Nanobody designs against a nicotinamidase-related amidase

The target is a nicotinamidase-related amidase from the Terrabacteria group.

Target sequence: MNVALLIIDVQEAFIGDRKGEKEYYNTFEYINETAALFRKANKPVIVIRDIEGGNDDTFQNVEELVTQDSDIEVLKVFSNSFWKTDLEEILKEKNVDFVVLCGNAAEYCVIATYNGAIERGFGAAMLQHGIFACHPSGLMDIYNNRSLISFEVISHMLRNC

Starting nanobody, numbered sequentially along the chain: QLQLVESGGGLVQAGGSMRLSCAASGTITGFLLGWHRQAPGKQRELVAKIASTVTYYDDSVKGRFTISRDNTKNTVYLQMNSLKVEDTAVYYCAALWVGKDRREYWGQGTQVTVSS

Here is the predicted structure of the unmutated complex.
Amino acid sequence: MNVALLIIDVQEAFIGDRKGEKEYYNTFEYINETAALFRKANKPVIVIRDIEGGNDDTFQNVEELVTQDSDIEVLKVFSNSFWKTDLEEILKEKNVDFVVLCGNAAEYCVIATYNGAIERGFGAAMLQHGIFACHPSGLMDIYNNRSLISFEVISHMLRNC
Amino acid sequence: QLQLVESGGGLVQAGGSMRLSCAASGTITGFLLGWHRQAPGKQRELVAKIASTVTYYDDSVKGRFTISRDNTKNTVYLQMNSLKVEDTAVYYCAALWVGKDRREYWGQGTQVTVSS
Repeated sequence: MNVALLIIDVQEAFIGDRKGEKEYYNTFEYINETAALFRKANKPVIVIRDIEGGNDDTFQNVEELVTQDSDIEVLKVFSNSFWKTDLEEILKEKNVDFVVLCGNAAEYCVIATYNGAIERGFGAAMLQHGIFACHPSGLMDIYNNRSLISFEVISHMLRNC
Repeated sequence: QLQLVESGGGLVQAGGSMRLSCAASGTITGFLLGWHRQAPGKQRELVAKIASTVTYYDDSVKGRFTISRDNTKNTVYLQMNSLKVEDTAVYYCAALWVGKDRREYWGQGTQVTVSS
């Protein structure tokens, strides 16, 4: 199984105002540690930014997201990260057949990208504790109704094959 | 429905200072907040915007204008220093929800006139 991590829309304009929330830093801990596992296993980490509203400093990723030069950037203007982007081509070139999704927001770009992946023949799972929701009920809806994967399972799966 | 009301505009001499305030009828948490201006015969243009603590300024106002927000008072401010005649415009407060159910709220504007 060739996996990639998709980190969706963790940008100042969307979530920067949430830095006072307890779960903000915990969520980034899961995102960053999972990304580190993927990089160590030589699996793609793809950082997606929504630039529909602009591409100035207010639309950059929050500083709490740890990135590396080896990460791949995808810019989008729609909720579905596959729509009118190179994401599908990038994943196919890297022989990826399964994507792990994290980031913002459960009700919008995360679920839209999940469905986009499934409809294109990729397997997909949401990273447990790695997703921001606009409302608590939005997080519960995706956890109850979509494929979910924990950091611990990912860690075991990526260790030495 | 979020309502925005600007205040603090008026007449000021070049080189002077002025502070604009924008009061919101509800929470501004989660919004990208900004100030725009429209000079006579020109299109409305972005002056400054703020996402939490990260700011963006048009080059014509960098170093002279400061945007800030107070989420507890549902208010956004524009401190304008070293004012120039070219800053004369109607200034509009904006609150933008830039998610996929995009929503835009605008004030009615406040006149700023800079005399030489």

All structures and binding changes here come from computational prediction, and none has been measured.

1. The first design makes the swap D101→P in the binder's CDR3. Set against the starting nanobody, this variant is predicted to bind tighter. The aspartate only grazes target Y108, and the proline has no consistent contact with the target, so the contacts do not explain the gain. Proline restricts the backbone and may steady the loop, or it may help to remove a negative charge next to binder K100, which pairs with acidic target residues. The design becomes the running best, and P101 is carried forward.

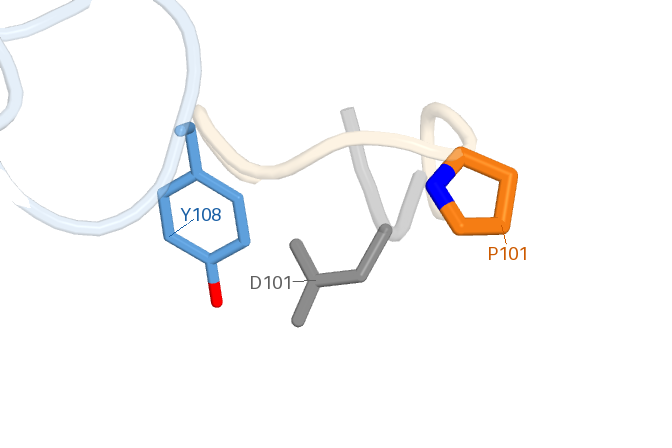
Binder swap D101→P beside target Y108, with the old side chain in gray, the new one in orange and the target residue in blue. Only one of the repeated predictions is pictured each time, with dashes for its possible hydrogen bonds; a bond that most other predictions lack is treated as absent in the text.

2. The next design tests T53→E in CDR2. This binder is computed to bind more weakly than the running best. Neither the threonine nor the glutamate keeps up a contact with the target, so no lost interaction accounts for the result. The swap replaces a small, branched, neutral side chain with a longer, negatively charged one, and any effect is presumably indirect. The running best keeps T53.

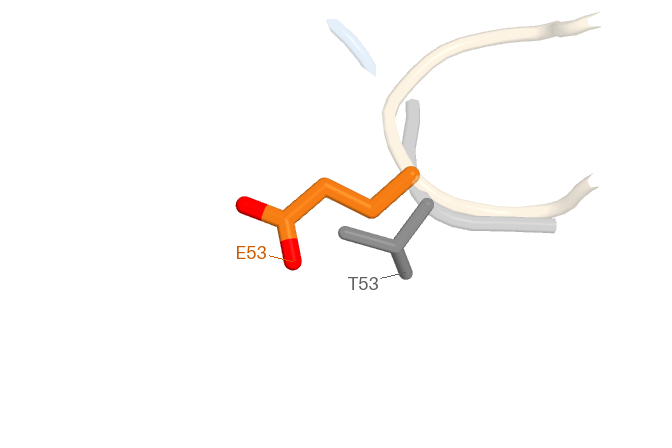
Binder swap T53→E, with no target residue near enough to be drawn.

3. The binder bearing K100→S in CDR3 is predicted to stick to the target far worse than the running best. The lysine forms salt bridges with target D50 and E52 and a hydrogen bond to the backbone of target V77. With serine there, the nanobody cannot be placed on the target with any confidence. Serine has neither the reach nor the positive charge of lysine, which suggests that pairing with this acidic patch helps anchor the binder. K100 stays.

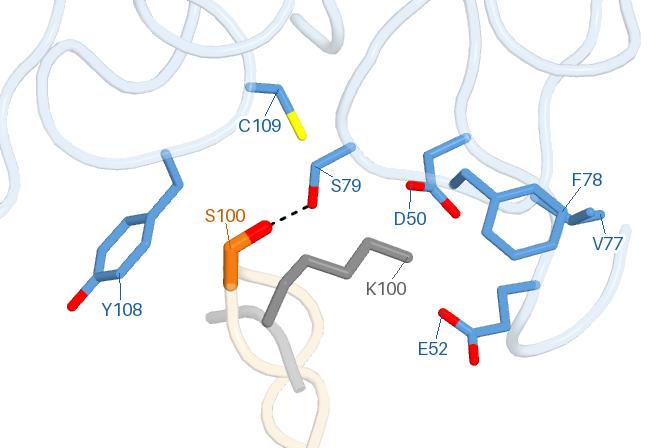
Binder swap K100→S, with target D50, E52, V77, F78, S79, Y108 and C109.

4. This design combines T29→R in CDR1 with Y56→K in CDR2. By prediction, it probably binds less strongly than the running best. Binder T29 rests against target D17; the arginine keeps that contact and adds a hydrogen bond to the D17 backbone and a salt bridge with target E21. At binder position 56, lysine lies against target D56 as the tyrosine does, without forming a salt bridge. Binder K49 also picks up contact with target T58. These changes look favorable and leave the decline unexplained, and neither swap can be blamed alone. Both are dropped.

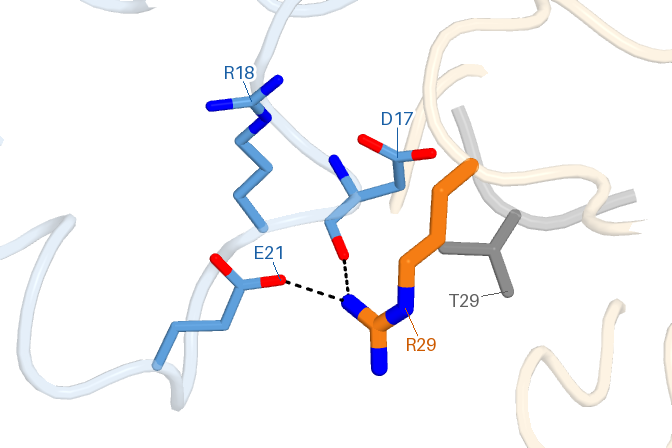
Binder swap T29→R, with target D17, R18 and E21.

5. Relative to the running best, G99→M in CDR3 strengthens the modelled association with the target. Glycine, which has no side chain, only brushes target Y108, whereas methionine settles against both Y108 and target F14. Elsewhere, binder A51 gains contact with target A13, and binder K100 with target F78. A likely reading is that the flexible, nonpolar side chain fits a space beside the aromatic rings that glycine leaves empty. This design, with M99 and P101, becomes the running best.

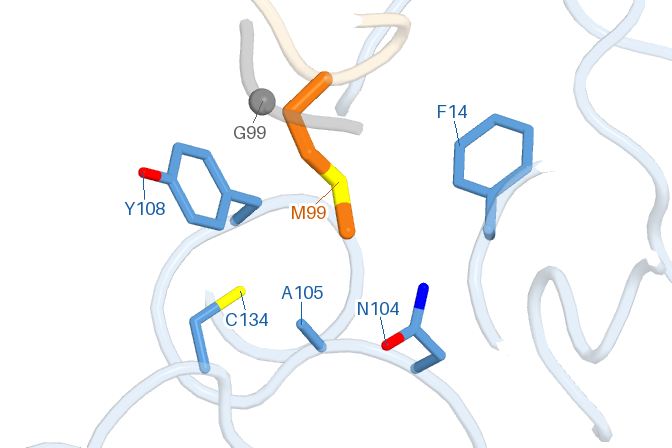
Binder swap G99→M, with target F14, N104, A105, Y108 and C134.

6. Two neighboring CDR1 swaps, F31→R and L32→W, come together. Compared with the running best, the variant is predicted to bind far more weakly. Before the swaps, binder F31 makes only glancing contact with target D17, while binder L32 sits against target T58 and F59. Afterward, no reliable bound arrangement emerges. Tryptophan may be too bulky for the space that leucine occupies, or replacing the phenylalanine with a charged residue may disturb the loop. The design cannot separate these possibilities, and neither swap is kept.

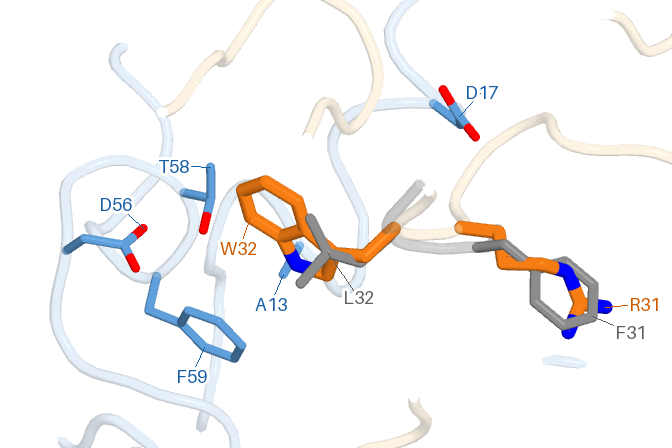
Binder swaps L32→W and F31→R, laid onto the earlier design's pose, with target A13, D17, D56, T58 and F59.

7. The swap evaluated here is S52→N in CDR2. This binder is expected to bind more weakly than the running best. Serine and asparagine both hydrogen-bond to the backbone of target G16, and both lie against target G16 and D17, so the contacts show no cause. The larger amide may be harder to accommodate so close to the target's backbone, where a small hydroxyl already supplies the bond. S52 is retained.

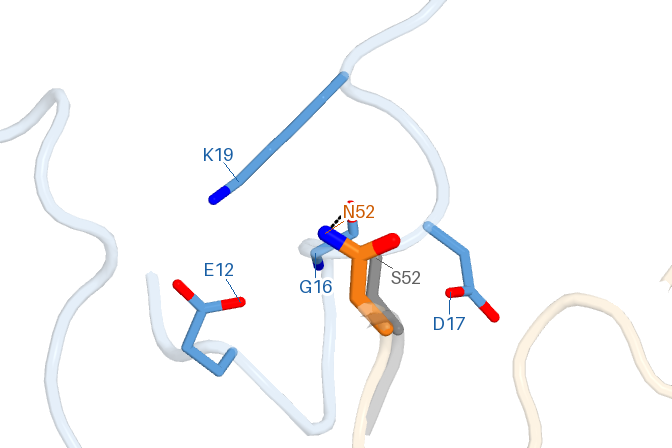
Binder swap S52→N, with target E12, G16, D17 and K19.

8. With Y56→S in CDR2, the binder is predicted to stick to the target about as well as the running best. Serine still touches target D56, as tyrosine does, although binder M99 loses its contact with target F14. Since a much smaller side chain serves about equally well, the aromatic ring at binder position 56 appears to contribute little. The running best is unchanged and keeps Y56.

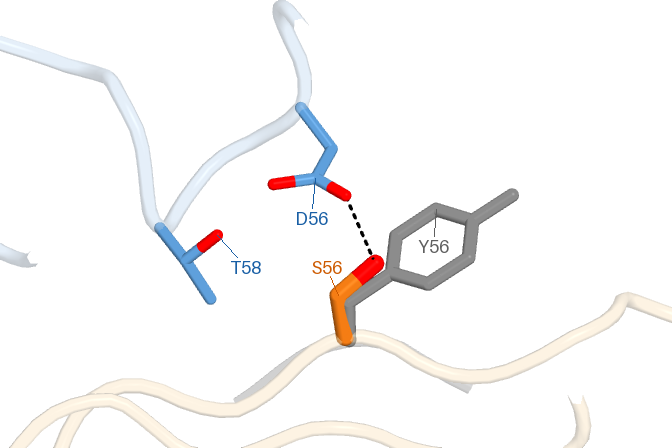
Binder swap Y56→S, with target D56 and T58.

9. This design pairs F31→Y in CDR1 with M99→Y in CDR3. As modelled, it probably binds more strongly than the running best. Binder Y31 only skims target D17, like the phenylalanine before it. Binder Y99 keeps methionine's contacts with target F14 and Y108, extends to target N104 and C134, and hydrogen-bonds to N104 and the backbone of F14. A ring tipped with a hydroxyl plausibly suits this mixture of nonpolar surface and polar partners. The new contacts are at position 99, but the swaps arrive together, so the gain cannot be assigned to either alone. The running best now carries Y31, Y99 and P101.

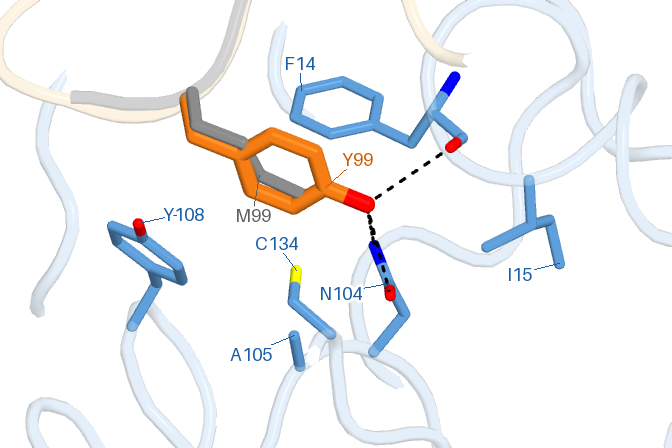
Binder swap M99→Y, with target F14, I15, N104, A105, Y108 and C134.

10. The CDR2 swap T53→E returns, now alongside Y31 and Y99. The variant and the running best are predicted to bind about the same. Once again, neither threonine nor glutamate has a lasting contact with the target. The same swap is unfavorable in design 2, so its effect may depend on the rest of the binder or reflect variation between predictions; the contacts do not say which. T53 remains.

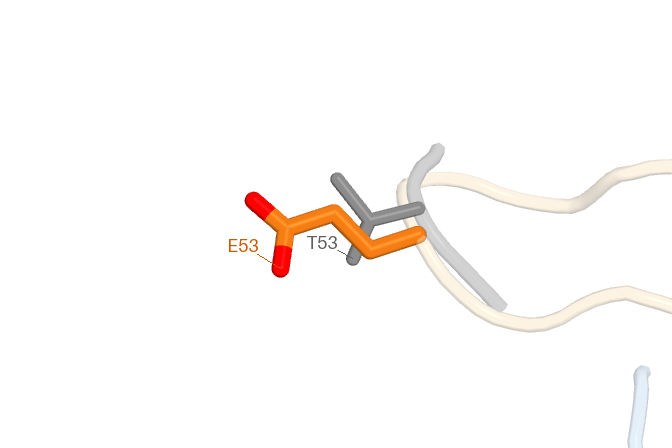
Binder swap T53→E, with no target residue within drawing distance.

11. Relative to the running best, V54→S in CDR2 greatly weakens the predicted association. Valine nestles against target E12, D57 and T58, while serine reaches only E12. Binder T29 also loses its contact with target D17. Although the target residues around the valine are polar or charged, their carbon atoms offer a surface for a compact nonpolar side chain. Serine probably covers too little of it, and the change at T29 hints that the binder shifts as a result. V54 is kept.

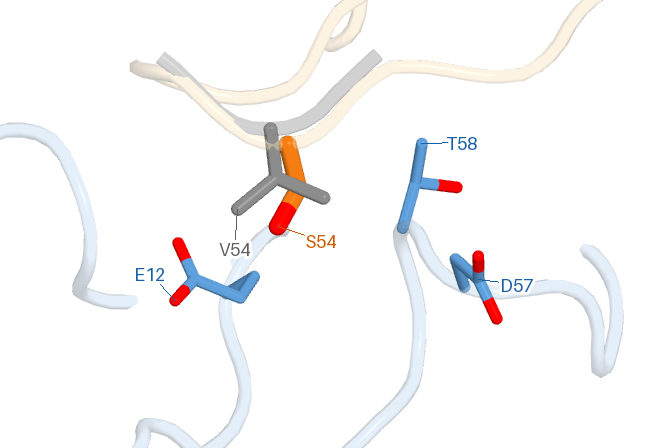
Binder swap V54→S, with target E12, D57 and T58.

12. The next design tests Y99→W in CDR3. This binder is computed to bind far more weakly than the running best. Tryptophan meets target F14, N104, Y108 and C134 as tyrosine does, and reaches target A105 as well, but the hydrogen bonds to N104 and the F14 backbone are gone. So is the salt bridge between binder framework residue R69 and target D17. The larger ring system lacks tyrosine's hydroxyl and may nudge the binder out of position, and touching more of the target does not appear to compensate. Y99 stays.

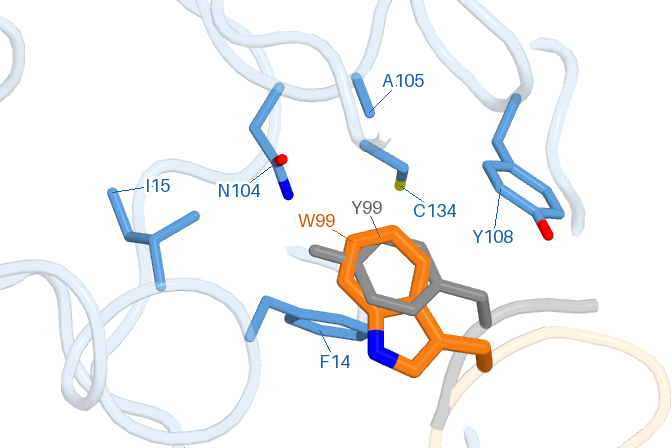
Binder swap Y99→W, with target F14, I15, N104, A105, Y108 and C134.

13. The binder bearing both V54→K in CDR2 and K100→M in CDR3 is expected to stick to the target far worse than the running best. Lysine at position 54 still touches target E12 and finds a salt bridge with target E63, but gives up valine's contacts with target D57 and T58. Methionine at position 100 only grazes target S79 and Y108, whereas the lysine it replaces forms salt bridges with target D50 and E52 and lies along target F78 and S79. Binder V98 also loses contact with target F59. Methionine offers much of lysine's length without its charge, so the result is consistent with a need for charge there. However, designs 3 and 11 show that both positions are sensitive, and either swap could be responsible. Neither is carried forward.

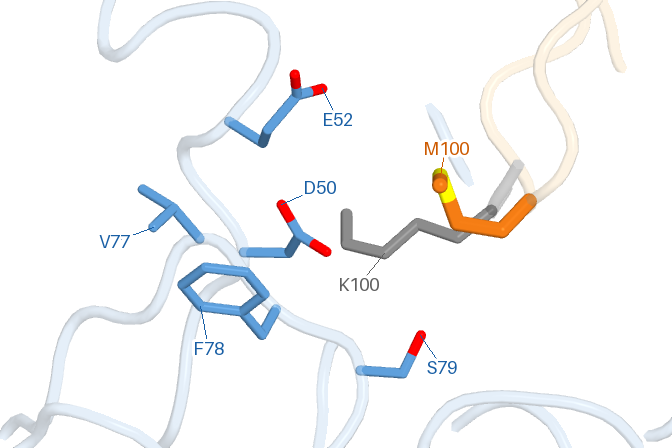
Binder swap K100→M, with target D50, E52, V77, F78 and S79.

14. This design joins L32→F in CDR1 with R102→Q in CDR3. By prediction, it probably binds much less strongly than the running best. Binder L32 rests against target T58 and F59, and binder R102 against target E52, but the variant yields no dependable placement from which to read new contacts. As in design 6, an aromatic residue at position 32 accompanies a large decline, which suggests limited room there. Removing a positive charge beside target E52 could also matter, and neither swap is tested alone. L32 and R102 both remain.

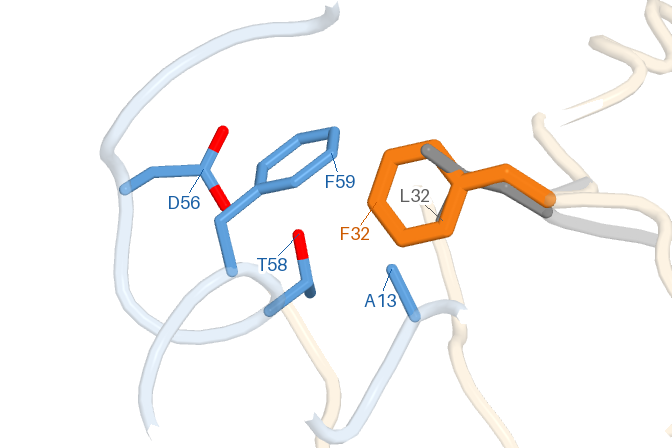
Binder swap L32→F, with target A13, D56, T58 and F59.

15. Relative to the running best, Y99→S in CDR3 sharply weakens the computed association. Serine has no stable contact with the target, so tyrosine's hydrogen bonds and its contacts with target F14, N104, Y108 and C134 all disappear. Both residues carry a hydroxyl, but serine presumably holds it too close to the binder's backbone to reach the same partners. Together with design 12, this suggests that the site favors tyrosine's particular combination of ring, length and polar tip. The running best keeps Y99.

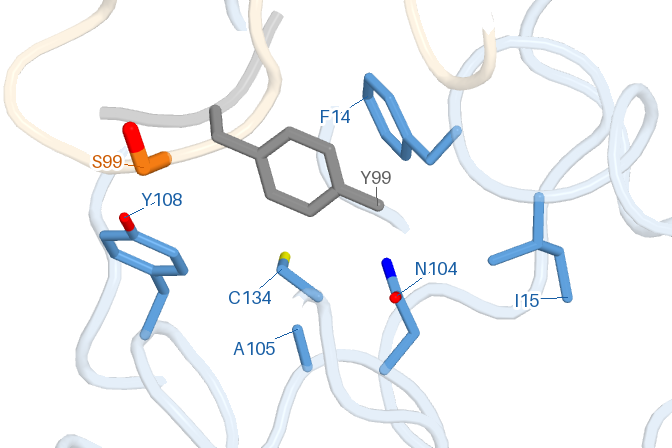
Binder swap Y99→S, with target F14, I15, N104, A105, Y108 and C134.

The best design overall is design 9, which differs from the start by F31→Y, G99→Y and D101→P. It is predicted to bind far better than the starting nanobody, with moderate confidence in the modelled interface.

Final sequence: QLQLVESGGGLVQAGGSMRLSCAASGTITGYLLGWHRQAPGKQRELVAKIASTVTYYDDSVKGRFTISRDNTKNTVYLQMNSLKVEDTAVYYCAALWVYKPRREYWGQGTQVTVSS

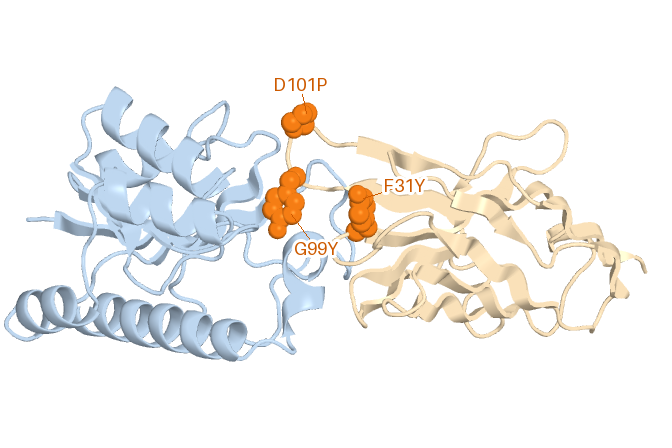
The whole final complex, with the target in pale blue, the binder in pale orange and the side chains that differ from the start as orange spheres.

For this target, the predictions favor a binder whose CDR3 places tyrosine at 99, against target F14, N104, Y108 and C134, and a long, positively charged lysine at 100, paired with target D50 and E52. Proline is preferred to aspartate at 101, despite making no lasting contact. In CDR2, they favor compact residues: nonpolar valine at 54 against target E12, D57 and T58, and serine at 52 bonded to the backbone of target G16. The best design also retains binder L32 and V98 against target F59, and the salt bridges from binder K49 to target D56 and from binder R69 to target D17, though none of these is tested alone. Binder position 56 tolerates serine, and the separate value of binder Y31 is unknown.

The predictions argue against shrinking binder positions 54, 99 or 100 to serine, and against enlarging 99 to tryptophan or 52 to asparagine. On the less certain evidence of paired swaps, they also disfavor aromatic residues at 32, lysine at 54 and methionine at 100. Glutamate at 53 brings no benefit, and adding positive charge at 29 and 56 together is unfavorable despite the acidic target residues nearby.